The target was anthranilate synthase from Archaea.

Target sequence: MTLRILLIDNYDSFVYNIAQYLGEMGADVIVERNDSPALDAHFGSVDGYVISPGPGHPRESGRSLDVISNHGFGRPVLGVCLGHQAIGMVHGGTITRAPQVVHGKVSRISHSSDALFDNVPSPFSATRYHSLIVSREGLPESLEVIAQLDTGEVMALKVGGHRTYGVQFHPESVMTSHGRTILSNFLEMCKR

Starting minibinder sequence: MLSDKEKFEIEYKKVQEEQEKVVEEFKKLFKKGIYDKKIGEKYKKVEKKYVELFQYLDAILYQ

Modelled complex:
């Protein structure tokens, strides 16, 4: 069975890298911008959702917020960078400026052996491009930290009771070790 | 003589133009439901160029 994945484009320069890699893994990828009227036809009728990176604040991520608020309509959701921040924000996390603006830095990330990280070593290397983070301070109990920097900065979140995941790093980056494994693990979740 | 910043911006524009060409090639195949692995390799090459540029920028700005 070919998985249908809705990839919501938050006006991101790299969104098609994500589409290419998911397609190489056998998914049927639907790409729509976060303000496209075509989104209504796909909401509730795909096997999973990916919310792209993008510029600016996650409050400006358009219809991405609808997918998150509706818990992927019962299907898995993966938010990348801006999409991760949108997941954090919608579920009660606080979006703040990162201690330092990160532009293409490769960092070591430790993870909690969640299903998203199956067959991924801890720590692993990943590329980061961001000026905003989901603050660890005051993080609601419903937001589980599943990956972080050694400094404690949140690098991945899971929404309790749902298959909704955010990653602050870029699994689609060539410099992210095991990034394709992480995307494949997400697709495996979409099979149920 | 070009400054380090001017050199960065020239190369950045070239990489953006290369990325746009790869995206246009991808979109033509994508509309047909075709995922050509050669496109994936082109994206990797473009990203490596961005990474090199940003490492250069970091070396100029933050040493």
């Amino acid at each position: 069975m070919t998985l249908r994945i809705l990839l919501i484009d938050n006006y991101d320069s790299f969104v098609y890298n994500i589409a290419q890699y998911l397609g190489e893994m056998g998914a049927d990828v639907i790409v729509e911008r976060n303000d496209s009227p075509a989104l209504d036809a796909h909401f509730g009728s795909v096997d999973g959702y990916v919310i792209s990176p993008g510029p600016g604040h996650p409050r400006e991520s358009g219809r991405s917020l609808d997918v998150i608020s509706n818990h992927g309509f019962g299907r898995p959701v993966l938010g990348v960078c801006l999409g991760h921040q949108a997941i954090g924000m919608v579920h009660g996390g606080t979006i703040t400026r990162a201690p330092q603006v990160v532009h293409g830095k490769v960092s070591r990330i430790s993870h909690s052996s969640d299903a998203l990280f199956d067959n991924v070593p801890s720590p692993f290397s990943a590329t980061r491009y961001h000026s905003l983070i989901v603050s660890r301070e005051g993080l609601p109990e419903s937001l589980e930290v599943i990956a972080q920097l050694d400094t404690g900065e949140v690098m991945a979140l899971k929404v309790g009771g749902h298959r909704t995941y955010g990653v602050q790093f870029h699994p689609e980056s060539v410099m992210t070790s095991h990034g394709r494994t992480i995307l494949s693990n997400f697709l495996e979740m979409c099979k149920r | 003589m070009l400054s380090d910043k001017e050199k960065f911006e020239i190369e950045y524009k070239k990489v953006q133009e290369e990325q746009e060409k790869v995206v246009e090639e991808f979109k033509k195949l994508f509309k047909k439901g075709i995922y050509d692995k050669k496109i994936g390799e082109k994206y990797k090459k473009v990203e490596k160029k961005y990474v090199e540029l940003f490492q250069y920028l970091d070396a100029i700005l933050y040493q």

All structures and binding outcomes described here were computed, and none was measured in an experiment.

Round 1 tried K37F+D58N, which scored below the starting design. In the binder's second helix, Lys37 had grazed the target's Gln20 and Glu24, and Asp58 had grazed the target's His103. The variant could not be placed reliably on the target, and such light contacts did not explain the loss.

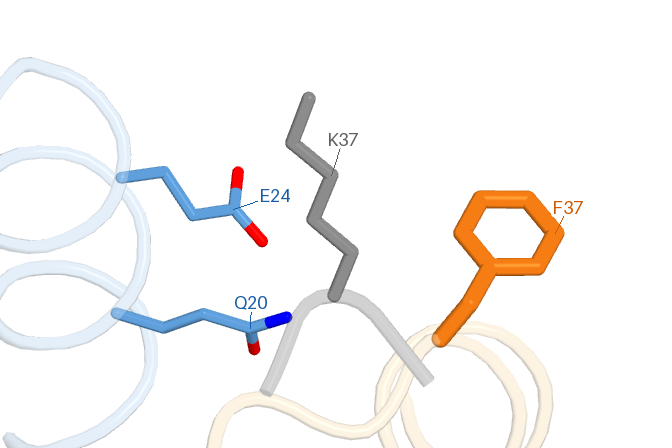
K37F near target Gln20 and Glu24, with the old side chain in gray, the new one in orange and target residues in blue. These views use one predicted model apiece and draw its polar contacts as dashes; the description keeps to bonds found in a majority of the models.

In round 2, F54M lowered predicted affinity relative to the start. The binder's Phe54 had rested against the target's His103 and Tyr129, while the methionine variant had no dependable binding arrangement. In this setting, a flexible chain may have supported those two rings less well.

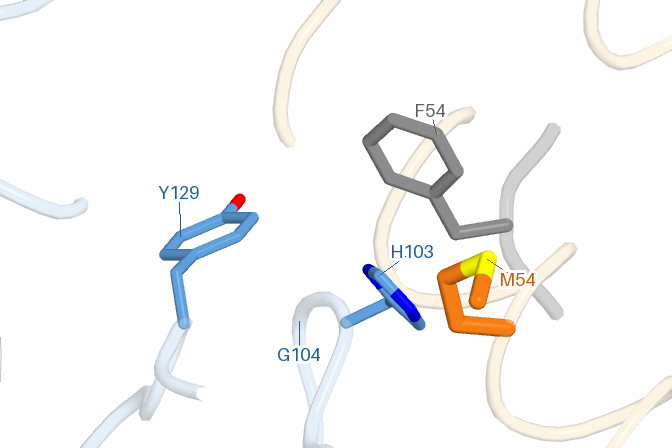
F54M beside target His103, Gly104 and Tyr129.

Round 3, Y43A+E47K, brought a large predicted loss. The binder's Tyr43 had lain against target Tyr16, Asn17 and Gln20, and its Glu47 had hydrogen-bonded to target Ser173 and the backbone of Val174. No trustworthy complex emerged. Alanine removed a ring and lysine could not accept hydrogen bonds as glutamate did, so either replacement could have contributed.

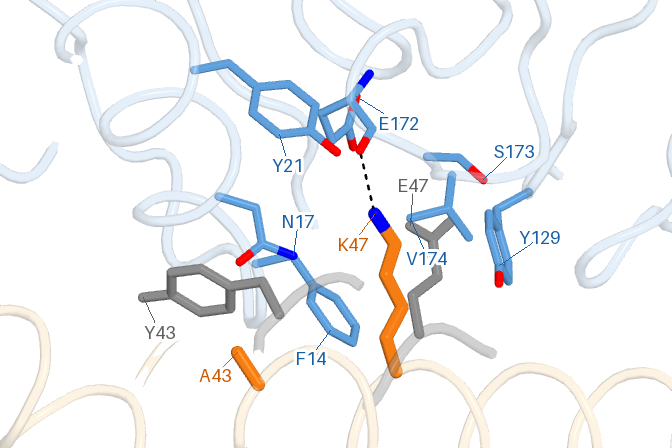
Y43A+E47K among target Asn17, Tyr21, Ser173 and Val174.

Round 4 tested V51I, and predicted affinity was much higher than at the start. Val51, in the binder's second helix, had packed against target Met175, whereas isoleucine lightly brushed target Gly104, Tyr129, Val174 and Met175. The extra carbon may have fitted this largely nonpolar patch better, although the contacts hardly accounted for so large a gain. This became the best design so far.

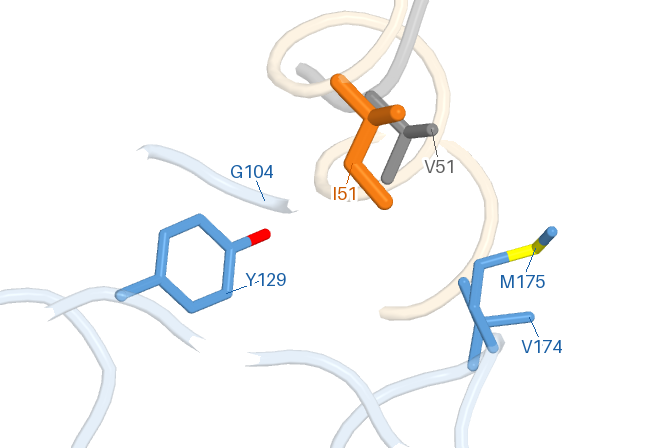
V51I with target Gly104, Tyr129, Val174 and Met175.

Round 5 added Q19F+K44I and scored far below that design. Gln19, in the binder's first helix, had hydrogen-bonded to the backbone of target Ser13; phenylalanine only leaned on Ser13 and Phe14. Binder position 44 still met target Val174, but the binder's Ile39 and Tyr43 lost contact with target Gln20. The missing hydrogen bond was one plausible cause, and both replacements were dropped.

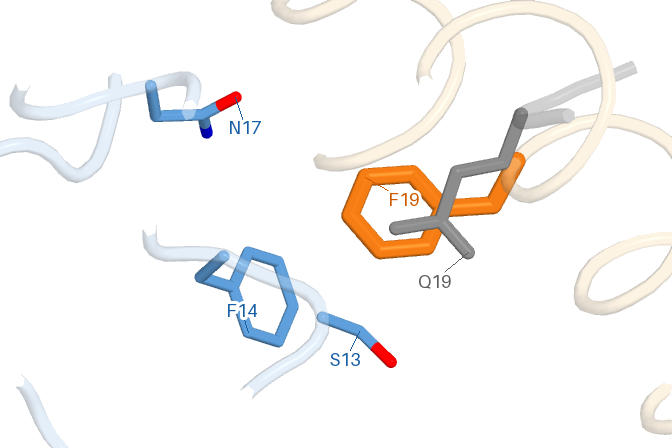
Q19F next to target Ser13, Phe14 and Asn17.

In round 6, Y43F+F54M was computed to be favorable. The binder's Phe43 kept the contacts with target Tyr16, Asn17 and Gln20, and its Met54 kept the one with target His103. Elsewhere, binder Gln19 gained a hydrogen bond to target Asn17, while binder Lys44 and Tyr50 reached target Tyr21 and Tyr129, respectively. Since F54M alone had been unfavorable, removing the hydroxyl at position 43 may have helped, but that earlier test lacked Ile51. Both replacements were carried forward.

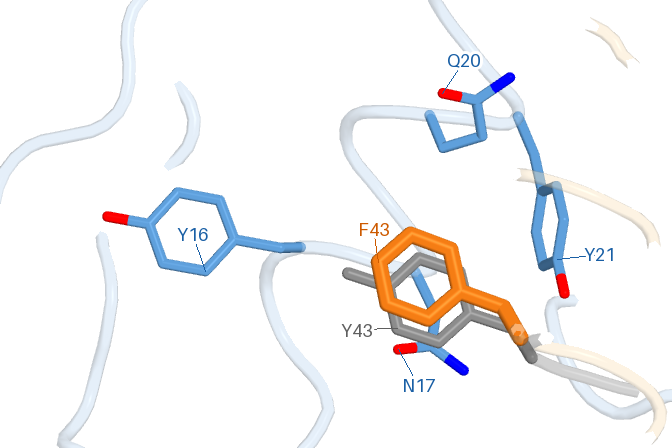
Y43F against target Tyr16, Asn17, Gln20 and Tyr21.

Round 7 combined F26H+Y35Q+E47K, and predicted affinity fell far below that of the best design so far. The binder's Phe26 had covered target Tyr16, Ala19 and Gln20. Its loop residue Tyr35 had touched target Gln20 and Gly23 and hydrogen-bonded to the backbone of Val29. As in round 3, no reliable complex was found, casting suspicion on lysine near target Ser173 and Val174 without isolating its effect.

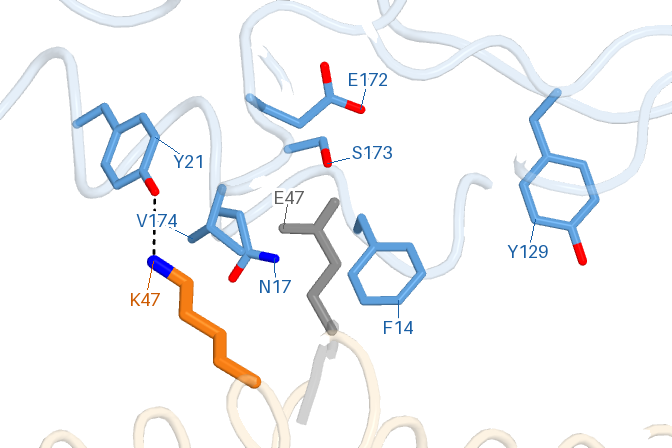
E47K near target Tyr129, Glu172, Ser173 and Val174.

Round 8, F43S, left predicted affinity about the same. Serine exchanged the ring's packing against target Tyr16, Asn17 and Gln20 for a hydrogen bond to Asn17, which binder Gln19 no longer made. The binder's Phe30 also shifted from target Val29 to Tyr16 and Ala19. These changes apparently balanced, suggesting that a ring was dispensable at position 43, though the replacement was not kept in this round.

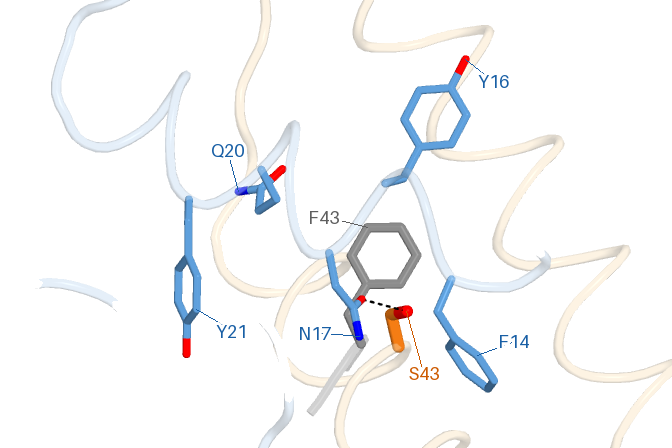
F43S with target Phe14, Tyr16, Asn17, Gln20 and Tyr21.

With K48V, round 9 scored about level with the best design so far. Lysine and valine both packed against target Val174, so a stretch of hydrocarbon was probably all this contact needed. The binder kept Lys48.

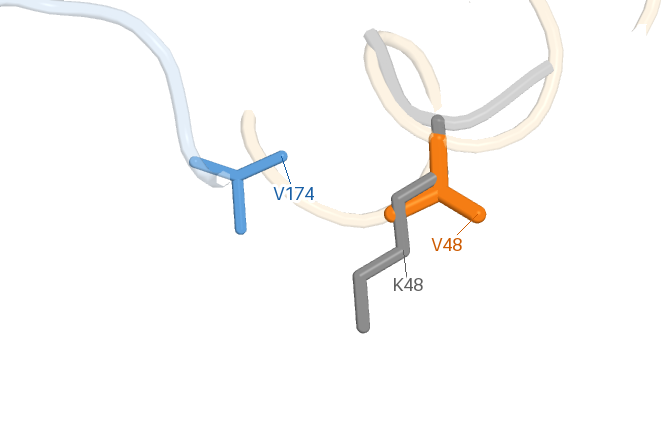
K48V beside target Val174.

Round 10 tried D36N, with no appreciable predicted change. This binder loop residue hydrogen-bonded to target Gln20 through its own backbone both before and after, which likely made the side chain's charge unimportant. Asp36 stayed.

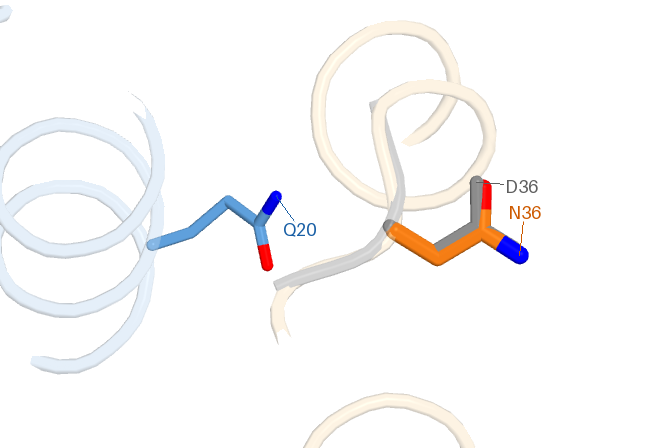
D36N beside target Gln20.

In round 11, Y35I+F43Y+Y50F was computed to be strongly unfavorable. The binder's Ile35 touched target Gly23 and Glu24 but lacked tyrosine's hydrogen bond to the Val29 backbone. Binder Tyr43 lost target Gln20, binder Phe50 lost target Tyr129, and binder Gln19 gave up its hydrogen bonds to target Ser13 and Asn17. Losses this widespread could not be assigned to one replacement.

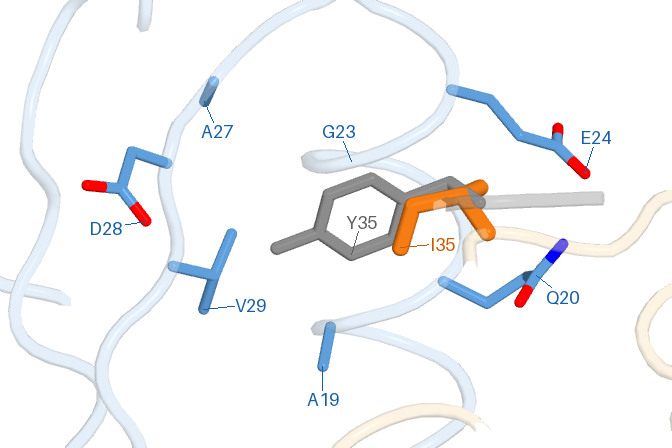
Y35I near target Gln20, Gly23, Glu24 and Val29.

Round 12 introduced F43P+L61M and gave a large predicted loss. The binder's Leu61 had only skimmed target His103, whereas its Phe43 had sat against the target helix bearing Tyr16, Asn17 and Gln20. The variant's position on the target was uncertain. Because serine had been tolerated at position 43, distortion of the binder's second helix by proline seemed a likelier cause than removal of the ring.

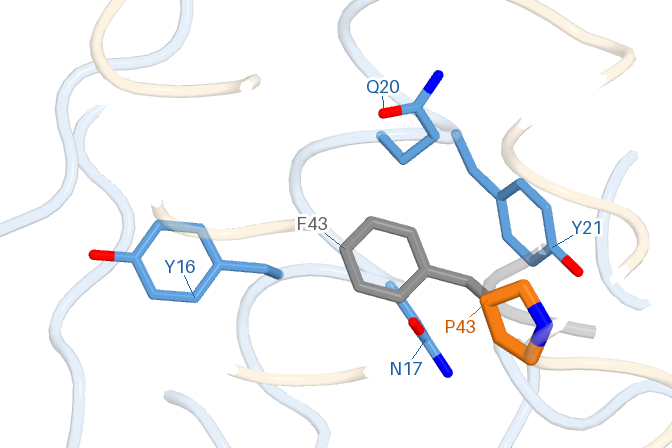
F43P facing target Tyr16, Asn17, Gln20 and Tyr21.

Round 13, F26R+K27E+F43L, scored far below the best design so far. The binder's Arg26 kept target Tyr16 and hydrogen-bonded to Gln20, but no longer packed against Ala19 or Gln20. Binder Glu27 still met target Tyr16, while binder Leu43 only grazed Tyr16 and Asn17. The binder's Val23 and Ile39 also lost contacts, so thinner nonpolar cover over this target helix may have been responsible.

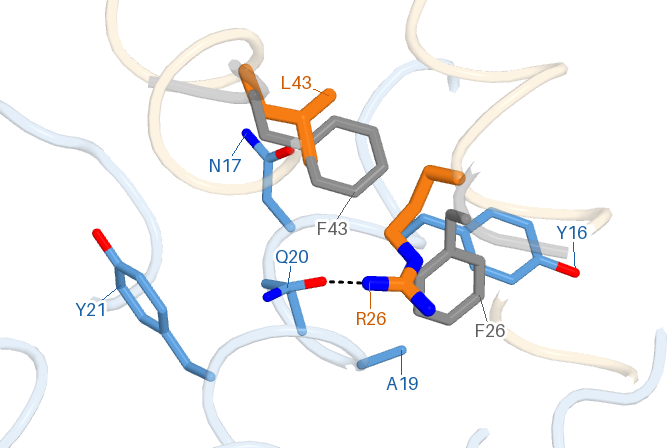
F26R+F43L around target Tyr16, Asn17, Ala19 and Gln20.

In round 14, L57M was computed to be roughly neutral. Methionine packed against target His103, which leucine had scarcely reached, but binder Lys48 lost its contact with target Val174. One change may have offset the other, and the binder retained Leu57.

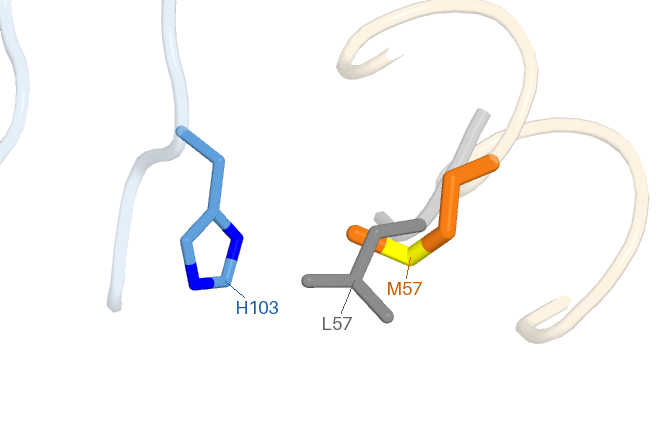
L57M next to target His103.

Round 15 tested F43S+E47H+M54L and produced a predicted gain. The binder's His47 gave up glutamate's hydrogen bonds to target Ser173 and Val174; it instead packed against target Phe14, Glu172 and Ser173 and hydrogen-bonded to Tyr129. Binder Leu54 extended methionine's contact with target His103 to Gly104 and Tyr129, and binder Ser43 again traded ring packing for a hydrogen bond to target Asn17. F43S alone had been neutral, so the gain probably involved histidine, leucine or the combination, perhaps through a closer fit around target Tyr129. All three replacements were carried forward.

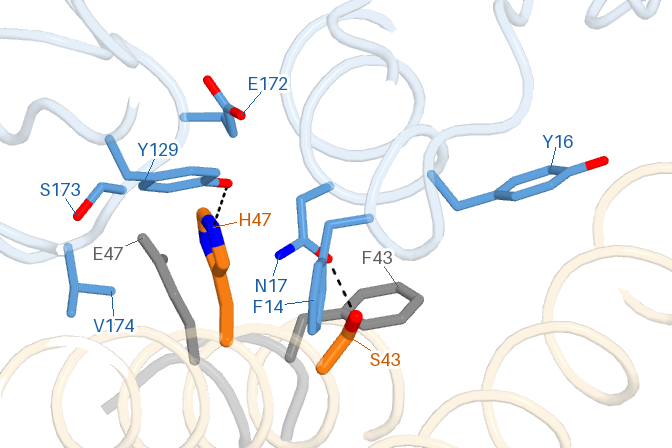
F43S+E47H among target Phe14, Asn17, Tyr129, Glu172 and Ser173.

Round 16 applied F26T+Y35L to that design, and predicted affinity was lower. The binder's smaller Thr26 held target Tyr16 but lost Gln20. Binder Leu35 packed against target Gln20, Gly23 and Glu24 without the earlier hydrogen bonds to Gln20 and the Val29 backbone. A new salt bridge from binder Lys44 to target Glu24 apparently did not compensate, and binder Glu41 brought a like charge near the same residue.

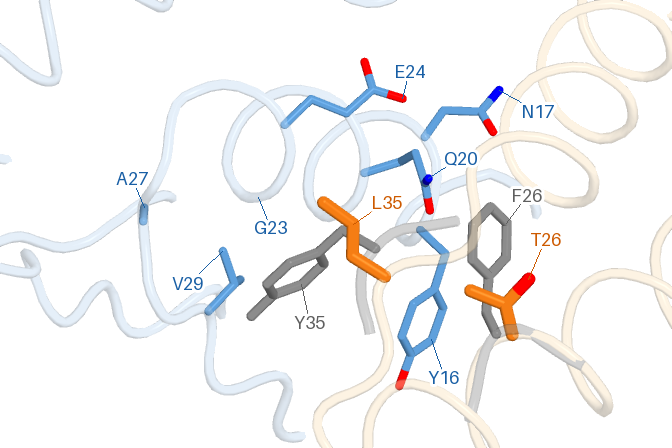
F26T+Y35L near target Tyr16, Gln20, Gly23, Glu24 and Val29.

The best design overall came from round 15. It differed from the start by Y43S+E47H+V51I+F54L, had much higher predicted affinity, and formed a confidently modelled interface.

Final sequence: MLSDKEKFEIEYKKVQEEQEKVVEEFKKLFKKGIYDKKIGEKSKKVHKKYIELLQYLDAILYQ

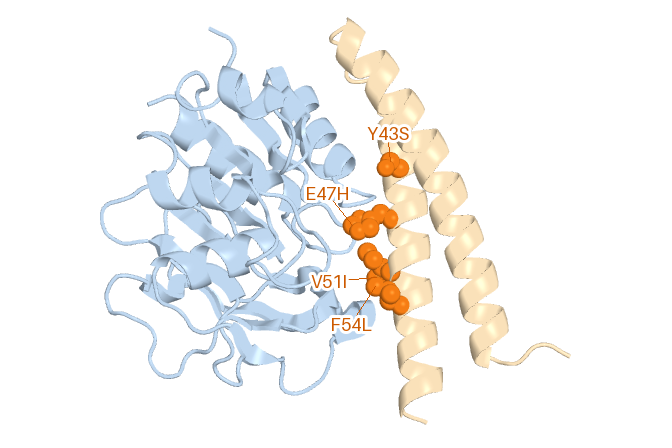
The whole final complex, with the target in pale blue, the binder in pale orange and side chains that differ from the start as orange spheres.

On the binder's second helix, the predictions favored isoleucine at position 51, the only replacement to give a gain alone; in the final complex it packed against target Gly104, Thr127, Tyr129 and Met175. They also favored, as a set, a small hydrogen-bonding serine at 43 facing target Asn17, a histidine at 47 able both to pack and to hydrogen-bond, and a nonpolar leucine at 54 beside target His103 and Tyr129. The binder's Tyr50 added aromatic packing against target Phe14 and Tyr129.

On the binder's first helix and loop, the predictions favored keeping Gln19 and Tyr35, which hydrogen-bonded to the target backbone, and Phe26, whose ring covered target Tyr16 and Gln20, although these were changed only in combinations. The replacements tried at binder positions 36, 48 and 57 made little difference. The predictions went against designs with lysine at 47, proline at 43, or no aromatic ring at 35, and against those that exchanged Phe26 for a polar side chain.